Mutating a nanobody against the helical face of profilin

A tyrosine near the C-terminus of profilin was the landmark of this site, offering a binder both an aromatic ring and a hydroxyl. The target was a fungal profilin, a small actin-binding protein, and the site spanned its N-terminal and C-terminal helices. Every structure here, and every effect on binding, was predicted by computer rather than measured.

Target sequence: MSWNQYTEGIVATGKLDKAAIYSAAGDSLWAETGGFQIAQQEITTIAGGYADPSQLQAHGLHVEGKKYFLLRADDRSIYAKQDDQGIVAVKTKQAIIIAHYPSGVQAQEATAVVEKWADYLIGVGY

Starting nanobody (VHH): QVQLVESGGGLVQPGRSLRLSCAASGYSIIGQLMAWYRQAPGKQRELVASILSPEAIHYADSVKGRFTISRDNGKNTVYLQMNSLKPEDTAVYYCNVIIEDYWGQGTQVTVSS

Structure prediction before any mutation:
Amino acid sequence: MSWNQYTEGIVATGKLDKAAIYSAAGDSLWAETGGFQIAQQEITTIAGGYADPSQLQAHGLHVEGKKYFLLRADDRSIYAKQDDQGIVAVKTKQAIIIAHYPSGVQAQEATAVVEKWADYLIGVGY
Amino acid sequence: QVQLVESGGGLVQPGRSLRLSCAASGYSIIGQLMAWYRQAPGKQRELVASILSPEAIHYADSVKGRFTISRDNGKNTVYLQMNSLKPEDTAVYYCNVIIEDYWGQGTQVTVSS
């Protein structure tokens, strides 16, 4: 599987400017668009947040050393926002898709794109 | 207005081939995740094949090795080459833009002796 094509496809929608795909446990990076530097502690906390969101609820979500306010965390979807930018992290069977949307993009449009990509990956066995 | 128009379906004998085309208008397929789905009577619609690029193609297990998805960005068209057709391939085949959820009207493929 050429995972680089999938992260580039996410950004090509125009609703996300950075994307990465990790294993569902957050311990293996499968692909990232250039310049999306997520620290291991950051992705580990996100990966645990689907089963237990308490760390994210208490401390916010951190990506690239920046803090985002948690808007949603359930067993599949984690959304967080800093001003008019944000993070969308959606879990599939085997992966986490994590992406950033910049200022000027409506959060609903960005989240819809990532959820559709997640549905696709689930449908093809990931 | 976005339109996806499928063509190339028909009635064929088992073991024969068909080539489906999906011509898009009002929407550029360049860079987009394109798919073929099919729906047999009484069954749920299922993914047959998808293409993002020549290096990012997926096939359902039931068609792998027999079907080939391709695209021609210059003609704004996606193809499905269906070889070694079986009766269980009988279905309406739909073209789809996965992320935008655009659908064609479908083309009937019937494989019967």
């Amino acid at each position: 599987m050429s995972w680089n094509q999938y992260t580039e496809g996410i950004v090509a929608t125009g609703k996300l400017d950075k994307a990465a795909i990790y294993s569902a446990a957050g311990d293996s990076l499968w692909a990232e668009t250039g310049g999306f530097q997520i620290a291991q502690q950051e992705i580990t906390t996100i990966a645990g947040g689907y089963a237990d969101p308490s760390q994210l609820q208490a401390h916010g979500l951190h990506v690239e050393g920046k803090k985002y306010f948690l808007l949603r965390a359930d067993d599949r979807s984690i959304y967080a926002k800093q001003d008019d930018q944000g993070i969308v992290a959606v879990k599939t069977k085997q992966a986490i898709i994590i992406a950033h949307y910049p200022s000027g993009v409506q959060a609903q449009e960005a989240t819809a794109v990532v959820e559709k990509w997640a549905d696709y990956l689930i449908g093809v066995g990931y | 207005q976005v339109q996806l128009v499928e063509s190339g379906g028909g009635l064929v004998q088992p073991g024969r081939s068909l080539r489906l085309s999906c011509a898009a208008s009002g929407y550029s397929i360049i860079g987009q995740l394109m798919a073929w789905y099919r729906q047999a009577p009484g069954k749920q619609r299922e993914l047959v094949a998808s293409i993002l690029s020549p290096e990012a193609i997926h096939y359902a297990d039931s068609v792998k090795g027999r079907f080939t998805i391709s695209r021609d960005n210059g003609k704004n068209t996606v193809y499905l080459q269906m070889n070694s057709l079986k009766p269980e391939d009988t279905a309406v085949y739909y073209c789809n833009v996965i992320i935008e959820d655009y659908w064609g009207q479908g083309t009937q493929v019937t494989v019967s002796s």

Numbering runs sequentially along each chain, with no antibody scheme applied. In the starting model, the target's Y120 was surrounded by the binder's L33 (CDR1), S50 (CDR2) and I98 (CDR3), with S50 also hydrogen bonding to it. The neighboring target W117 met the binder's L33, L52 and I99. CDR2 covered the target's Q5 and Y6, and the binder's D101 formed a salt bridge with target K116. Each mutant was made from the best design so far, the working design, and compared with it.

The S50P and S53A double mutant was predicted to bind profilin far less avidly than the starting design. These CDR2 serines had hydrogen bonded to the target's Y120 and Q5, respectively, and the mutant could not be placed with confidence. Both hydroxyls were gone and proline could have strained the backbone, but the two mutations could not be judged separately.

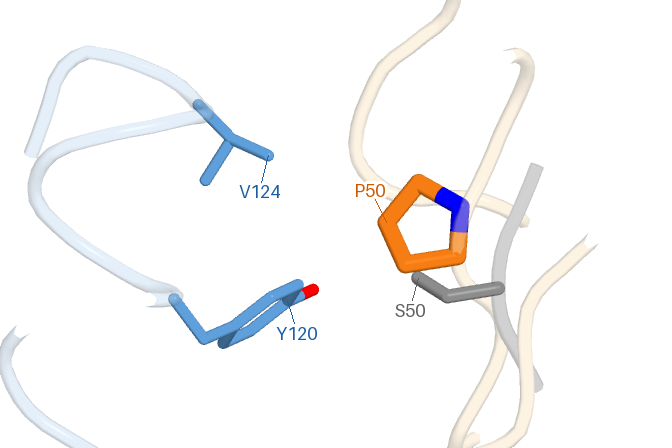
S50P beside target Y120 and V124, with the old side chain gray, the new one orange and target residues blue, as in all the close-ups. In every panel, a dashed line is a polar contact in that particular model; only those that persist from model to model count as bonds in the text.

Carrying S53H, the nanobody was modelled as a stronger binder than the starting design. The serine's hydrogen bond to target Q5 gave way to a histidine ring lying against that residue. Covering the glutamine may have been worth more than an exposed hydrogen bond that water could replace. This mutant became the working design.

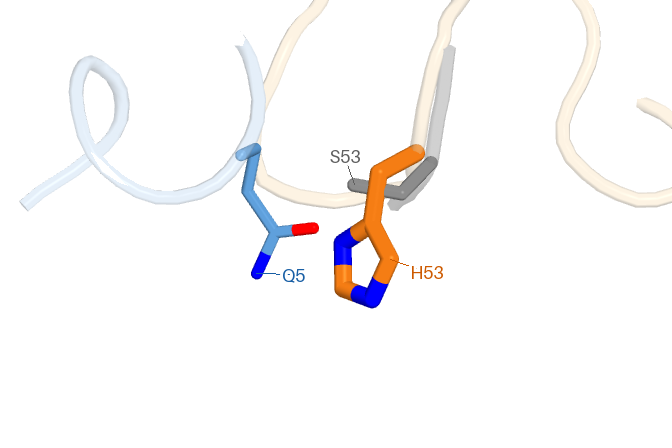
S53H beside target Q5.

For E55M, the prediction was a neutral change. This CDR2 glutamate had only grazed the target's S2 and Q5, and methionine grazed just S2. A side chain so near the rim presumably had little to gain or lose, and the mutation was not kept.

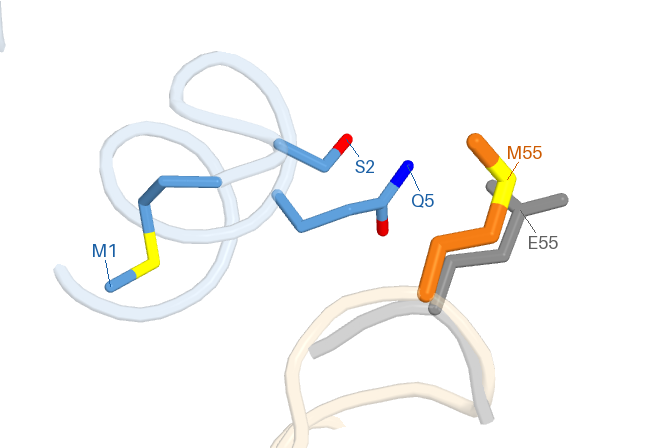
E55M with target M1, S2 and Q5.

The Q32R and E55L mutant was predicted to bind more avidly than the working design. In CDR1, Q32 had made no lasting contact, whereas arginine reached the backbone of target A12 and hydrogen bonded to it. L55 only brushed target S2. Arginine's long reach and hydrogen bond donors made it the more plausible contributor, though this pair could not establish that. Both mutations were carried forward.

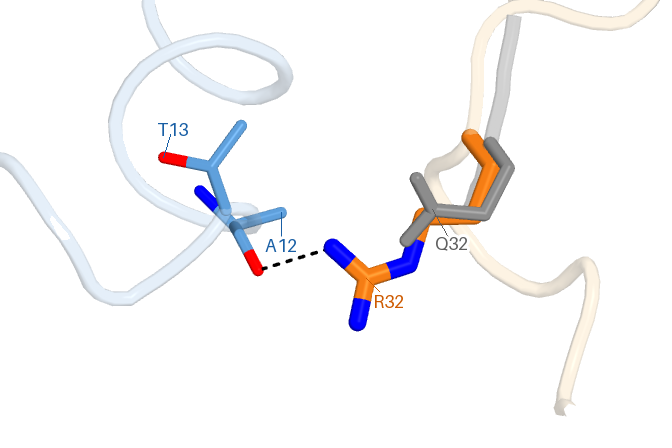
Q32R near target A12 and T13.

With L33Y, the nanobody was computed to be a far weaker binder. The leucine had nestled against the target's W117 and Y120, and with tyrosine there the model found no reliable binding mode. A longer, rigid side chain with a polar tip may not have fitted against those rings.

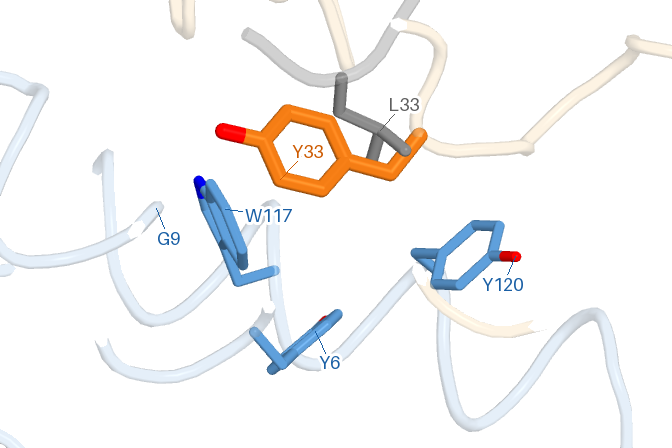
L33Y among target Y6, G9, W117 and Y120.

D101P came out as a large predicted setback. In the working design this CDR3 aspartate had only a glancing contact with target K116, yet the proline mutant had no dependable placement. So light a contact hardly explained the result, and a change in loop shape was one possibility.

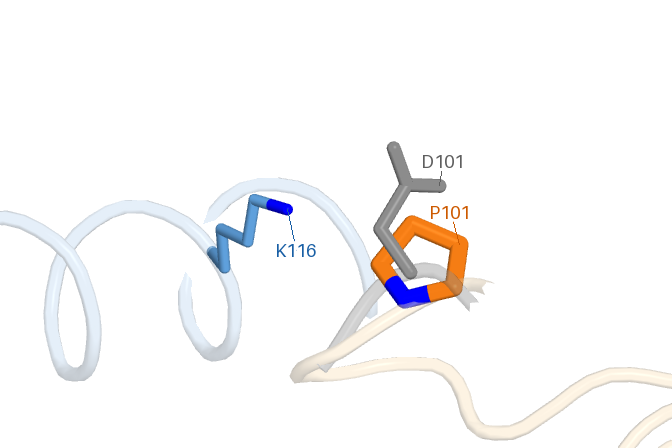
D101P near target K116, with the mutant laid onto the earlier design's pose.

The R32T mutant was expected to bind far less avidly than the working design. Threonine lost the hydrogen bond to the target's A12 backbone and made no lasting contact of its own. The binder's D101 regained its salt bridge with target K116, evidently without making up the difference. This single mutation supported a real role for arginine, which made a contact that neither glutamine nor threonine managed.

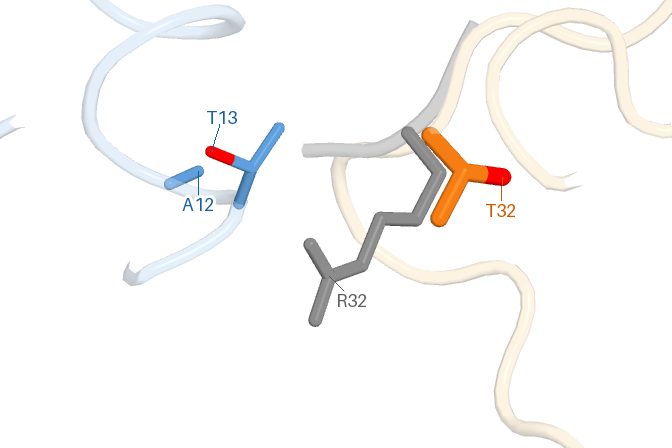
R32T near target A12 and T13.

Carrying D101V, the design was predicted to be a much weaker binder. Valine replaced the aspartate's faint contact with target K116, and the modelled complex became uncertain. Proline's peculiar backbone was therefore unlikely to be the whole story at this position, since both mutations also removed a negative charge near the lysine.

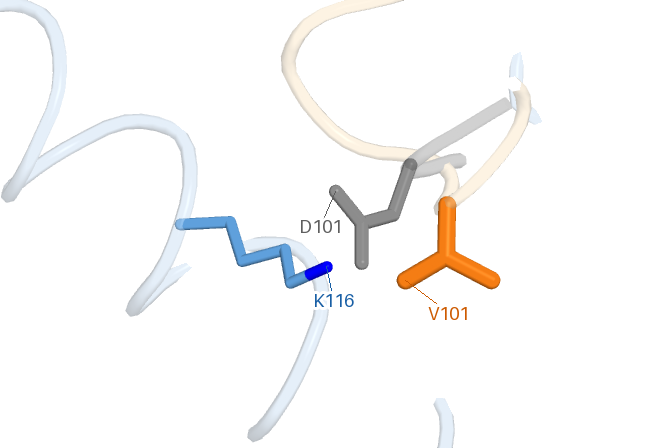
D101V near target K116, with the mutant superimposed on the earlier design's pose.

For L52W with E100N, the computed result was a large setback. L52 in CDR2 had bridged the two helices, touching target Q5, Y6 and W117, while E100 in CDR3 only skimmed target T13. No trustworthy pose emerged. Tryptophan could easily have crowded the leucine's place, though the loss of the glutamate might also have mattered.

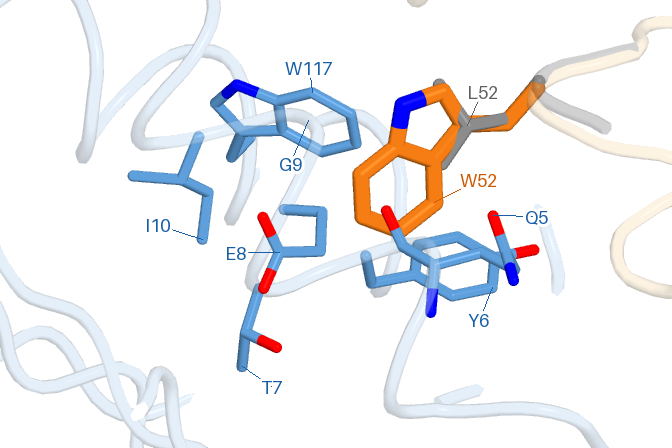
L52W with target Q5, Y6, T7, E8, G9, I10 and W117, the mutant laid onto the earlier design's pose.

The G31T and I98T mutant was predicted to bind far less avidly. G31 in CDR1 had lightly touched the target's G9 and A12, and I98 had rested against target Y120. The mutant could not be docked with confidence. One threonine added bulk close to the helix and the other made a hydrophobic contact smaller and more polar, so either could have been responsible.

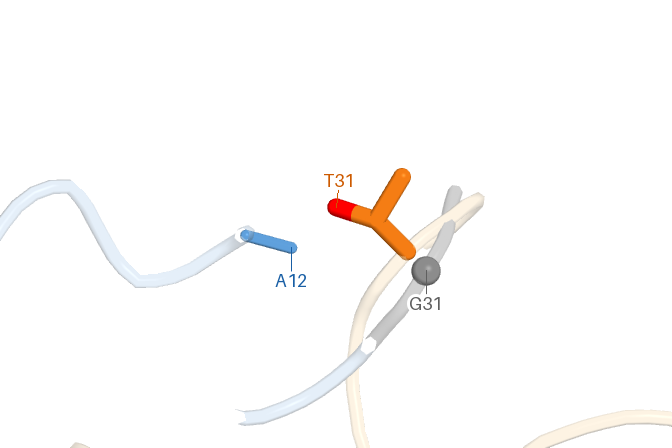
G31T near target A12, with the mutant overlaid on the earlier design's pose.

With L52F and H58R together, the nanobody was modelled as a far weaker binder. These CDR2 mutations replaced the leucine against target Q5, Y6 and W117 and the histidine against target V124, leaving the binding mode unresolved. Both aromatic replacements for L52 had now fared badly, which hinted at limited room, but each had come with a second mutation.

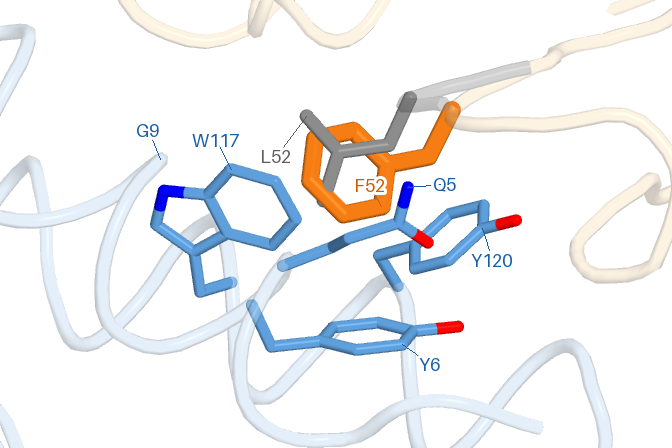
L52F among target Q5, Y6, G9, W117 and Y120.

H53N amounted to a large predicted setback. Asparagine stayed against target Q5, as histidine had, and added a hydrogen bond to it, while the binder's L55 gained a backbone hydrogen bond to target S2. The contacts did not explain the drop. Still, serine and asparagine had both hydrogen bonded to Q5 and both trailed histidine, suggesting that the ring itself was useful.

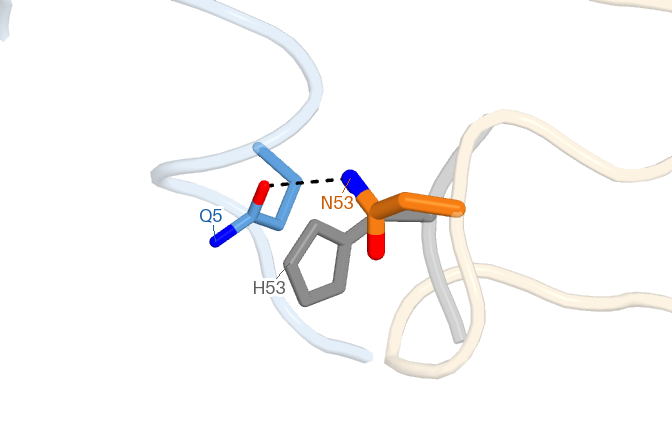
H53N beside target Q5.

The I30S mutant was expected to bind more avidly than the working design. Neither isoleucine nor serine at this CDR1 position made a persistent contact with profilin, so the interface offered no direct explanation. The smaller, polar residue might have helped the loop settle near the binder's R32. This mutant became the new working design.

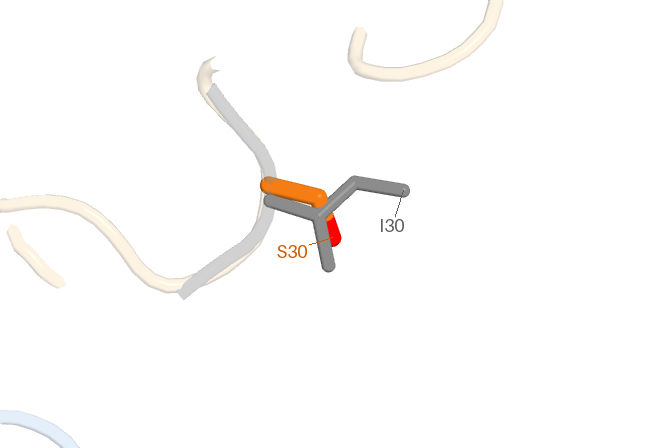
I30S, with no target residue close enough to be drawn.

Carrying L33E, the nanobody was computed to be a much weaker binder. The leucine's hydrophobic contact with target W117 and Y120 gave way to an uncertain pose. Burying a carboxylate against those rings would be costly. Together with L33Y, this suggested that the spot needed a nonpolar side chain of moderate size.

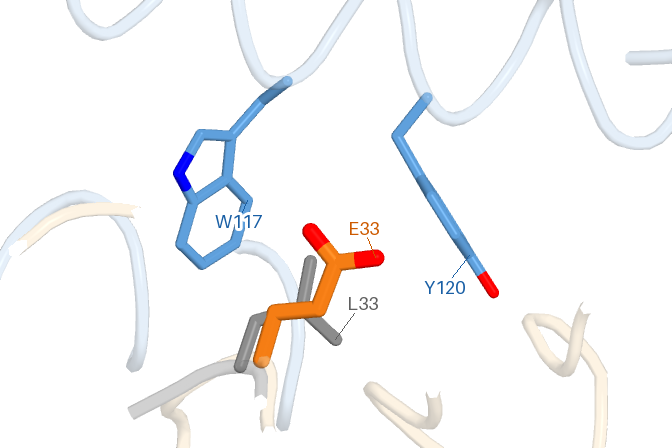
L33E beside target W117 and Y120.

For L55M with I98T, the prediction was a large setback. L55 had scarcely reached target S2, whereas I98 had lain against target Y120, and the mutant had no convincing placement. Methionine at 55 had been neutral earlier, and I98T had now appeared in two poor mutants. That pointed toward the threonine, although it was never tested alone.

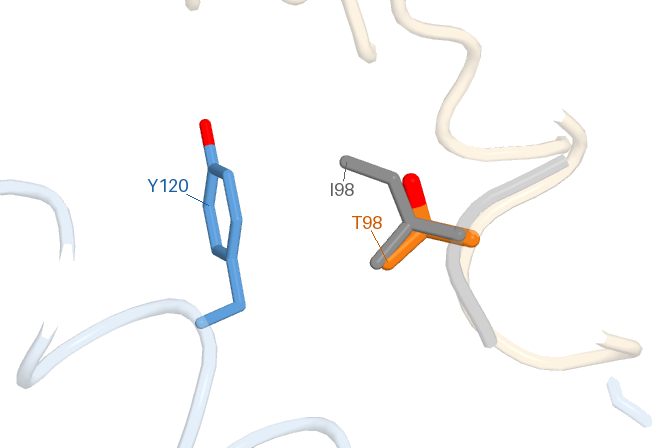
I98T beside target Y120, with the mutant laid onto the earlier design's pose.

The S50M mutant was expected to bind far less avidly than the working design. Serine had both touched target Y120 and hydrogen bonded to it, and with methionine the complex could not be modelled reliably. Methionine lacked the hydroxyl and needed more room. The earlier proline had lacked the hydroxyl too, consistent with a preference for a small polar residue here.

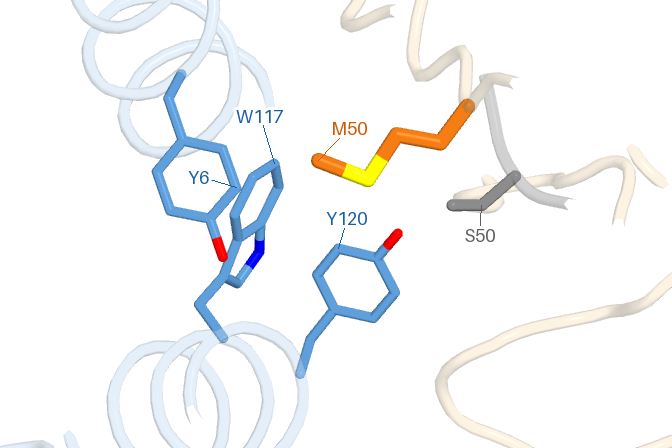
S50M among target Y6, W117 and Y120.

With G31V and H58K, the design was predicted to be a far weaker binder. Valine pressed against the target's E8 and G9, where glycine had only brushed G9 and A12. Lysine gave up the histidine's contact with target V124 and merely grazed target G123, and the binder's A56 lost contact with target Y6. The added bulk in CDR1 may have shifted the nanobody, or the lysine may have loosened CDR2; the pair could not distinguish these.

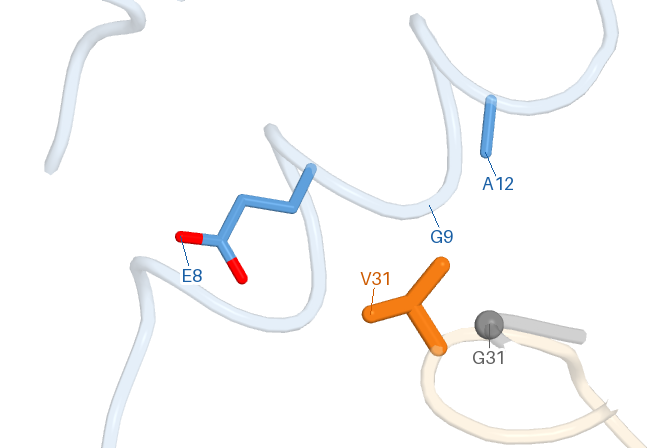
G31V with target E8, G9 and A12.

I98Y was a predicted setback, though a more moderate one. Tyrosine kept the isoleucine's contact with target Y120 and hydrogen bonded to that residue's backbone. Its own backbone bonded to target K116, and the binder's D101 recovered its salt bridge with that lysine. The richer contacts did not account for the decline, although fitting the larger ring may have carried a cost.

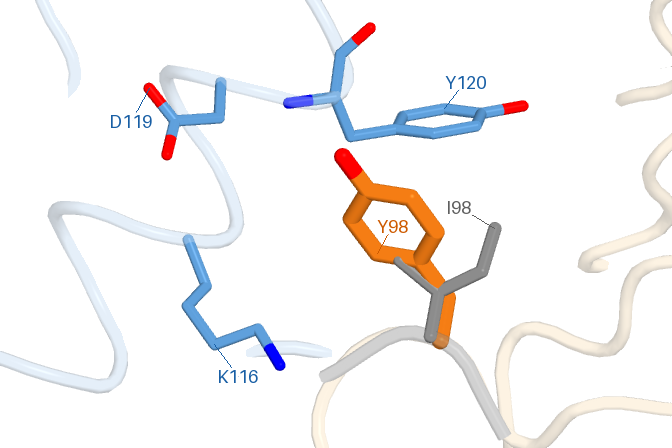
I98Y with target K116, D119 and Y120.

The D101G mutant was predicted to bind far less avidly than the working design. The aspartate had again been only in light contact with target K116, and glycine left the pose in doubt. Proline, valine and glycine differ greatly in flexibility, yet all three fared badly. Their shared loss of the carboxylate suggested that it helped through longer-range attraction or by supporting CDR3.

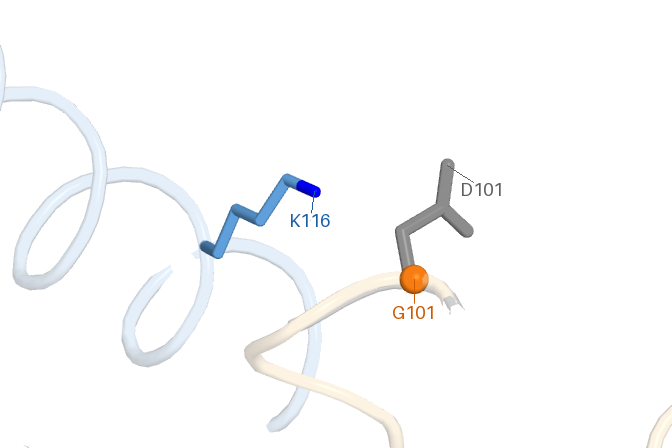
D101G near target K116, with the mutant superimposed on the earlier design's pose.

The best design overall was the working design reached with I30S, carrying I30S, Q32R, S53H and E55L. It was predicted to bind far better than the starting nanobody, and its interface was modelled with confidence.

Final sequence: QVQLVESGGGLVQPGRSLRLSCAASGYSISGRLMAWYRQAPGKQRELVASILHPLAIHYADSVKGRFTISRDNGKNTVYLQMNSLKPEDTAVYYCNVIIEDYWGQGTQVTVSS

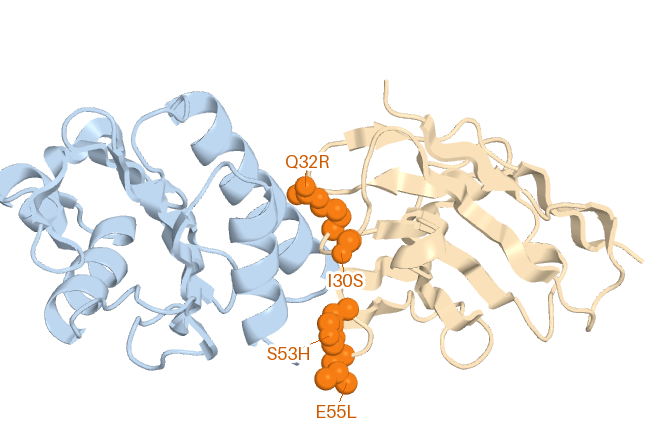
The final complex, with the target pale blue, the binder pale orange and the side chains that differ from the start shown as orange spheres.

The predictions favored a close, mostly aliphatic fit around the target's W117 and Y120. On the binder, that meant leucine at 33 against both rings, a small hydroxyl-bearing serine at 50 and isoleucine at 98 against Y120. Leucine at 52 linked W117 to the target's Q5 and Y6, though its replacements were only tested in pairs. The binder's I99, never mutated, lay against target K116 and W117 and made a backbone hydrogen bond to K116.

Around that core, the models favored binder R32 reaching the target's A12 backbone and binder H53 covering target Q5. They also favored serine at 30 and aspartate at 101, for reasons the contacts left unclear. Binder A56 against target Y6 and H58 against target V124 completed the interface, while position 55 appeared tolerant.

The predictions argued against aromatic or charged residues at 33, a larger side chain at 50 and removal of the acid at 101. Less firmly, they argued against aromatics at 52, branched residues at 31, threonine at 98 and long basic residues at 58. Extra polar contacts were a poor guide by themselves, since several mutants gained a hydrogen bond or salt bridge and were still predicted to bind less well.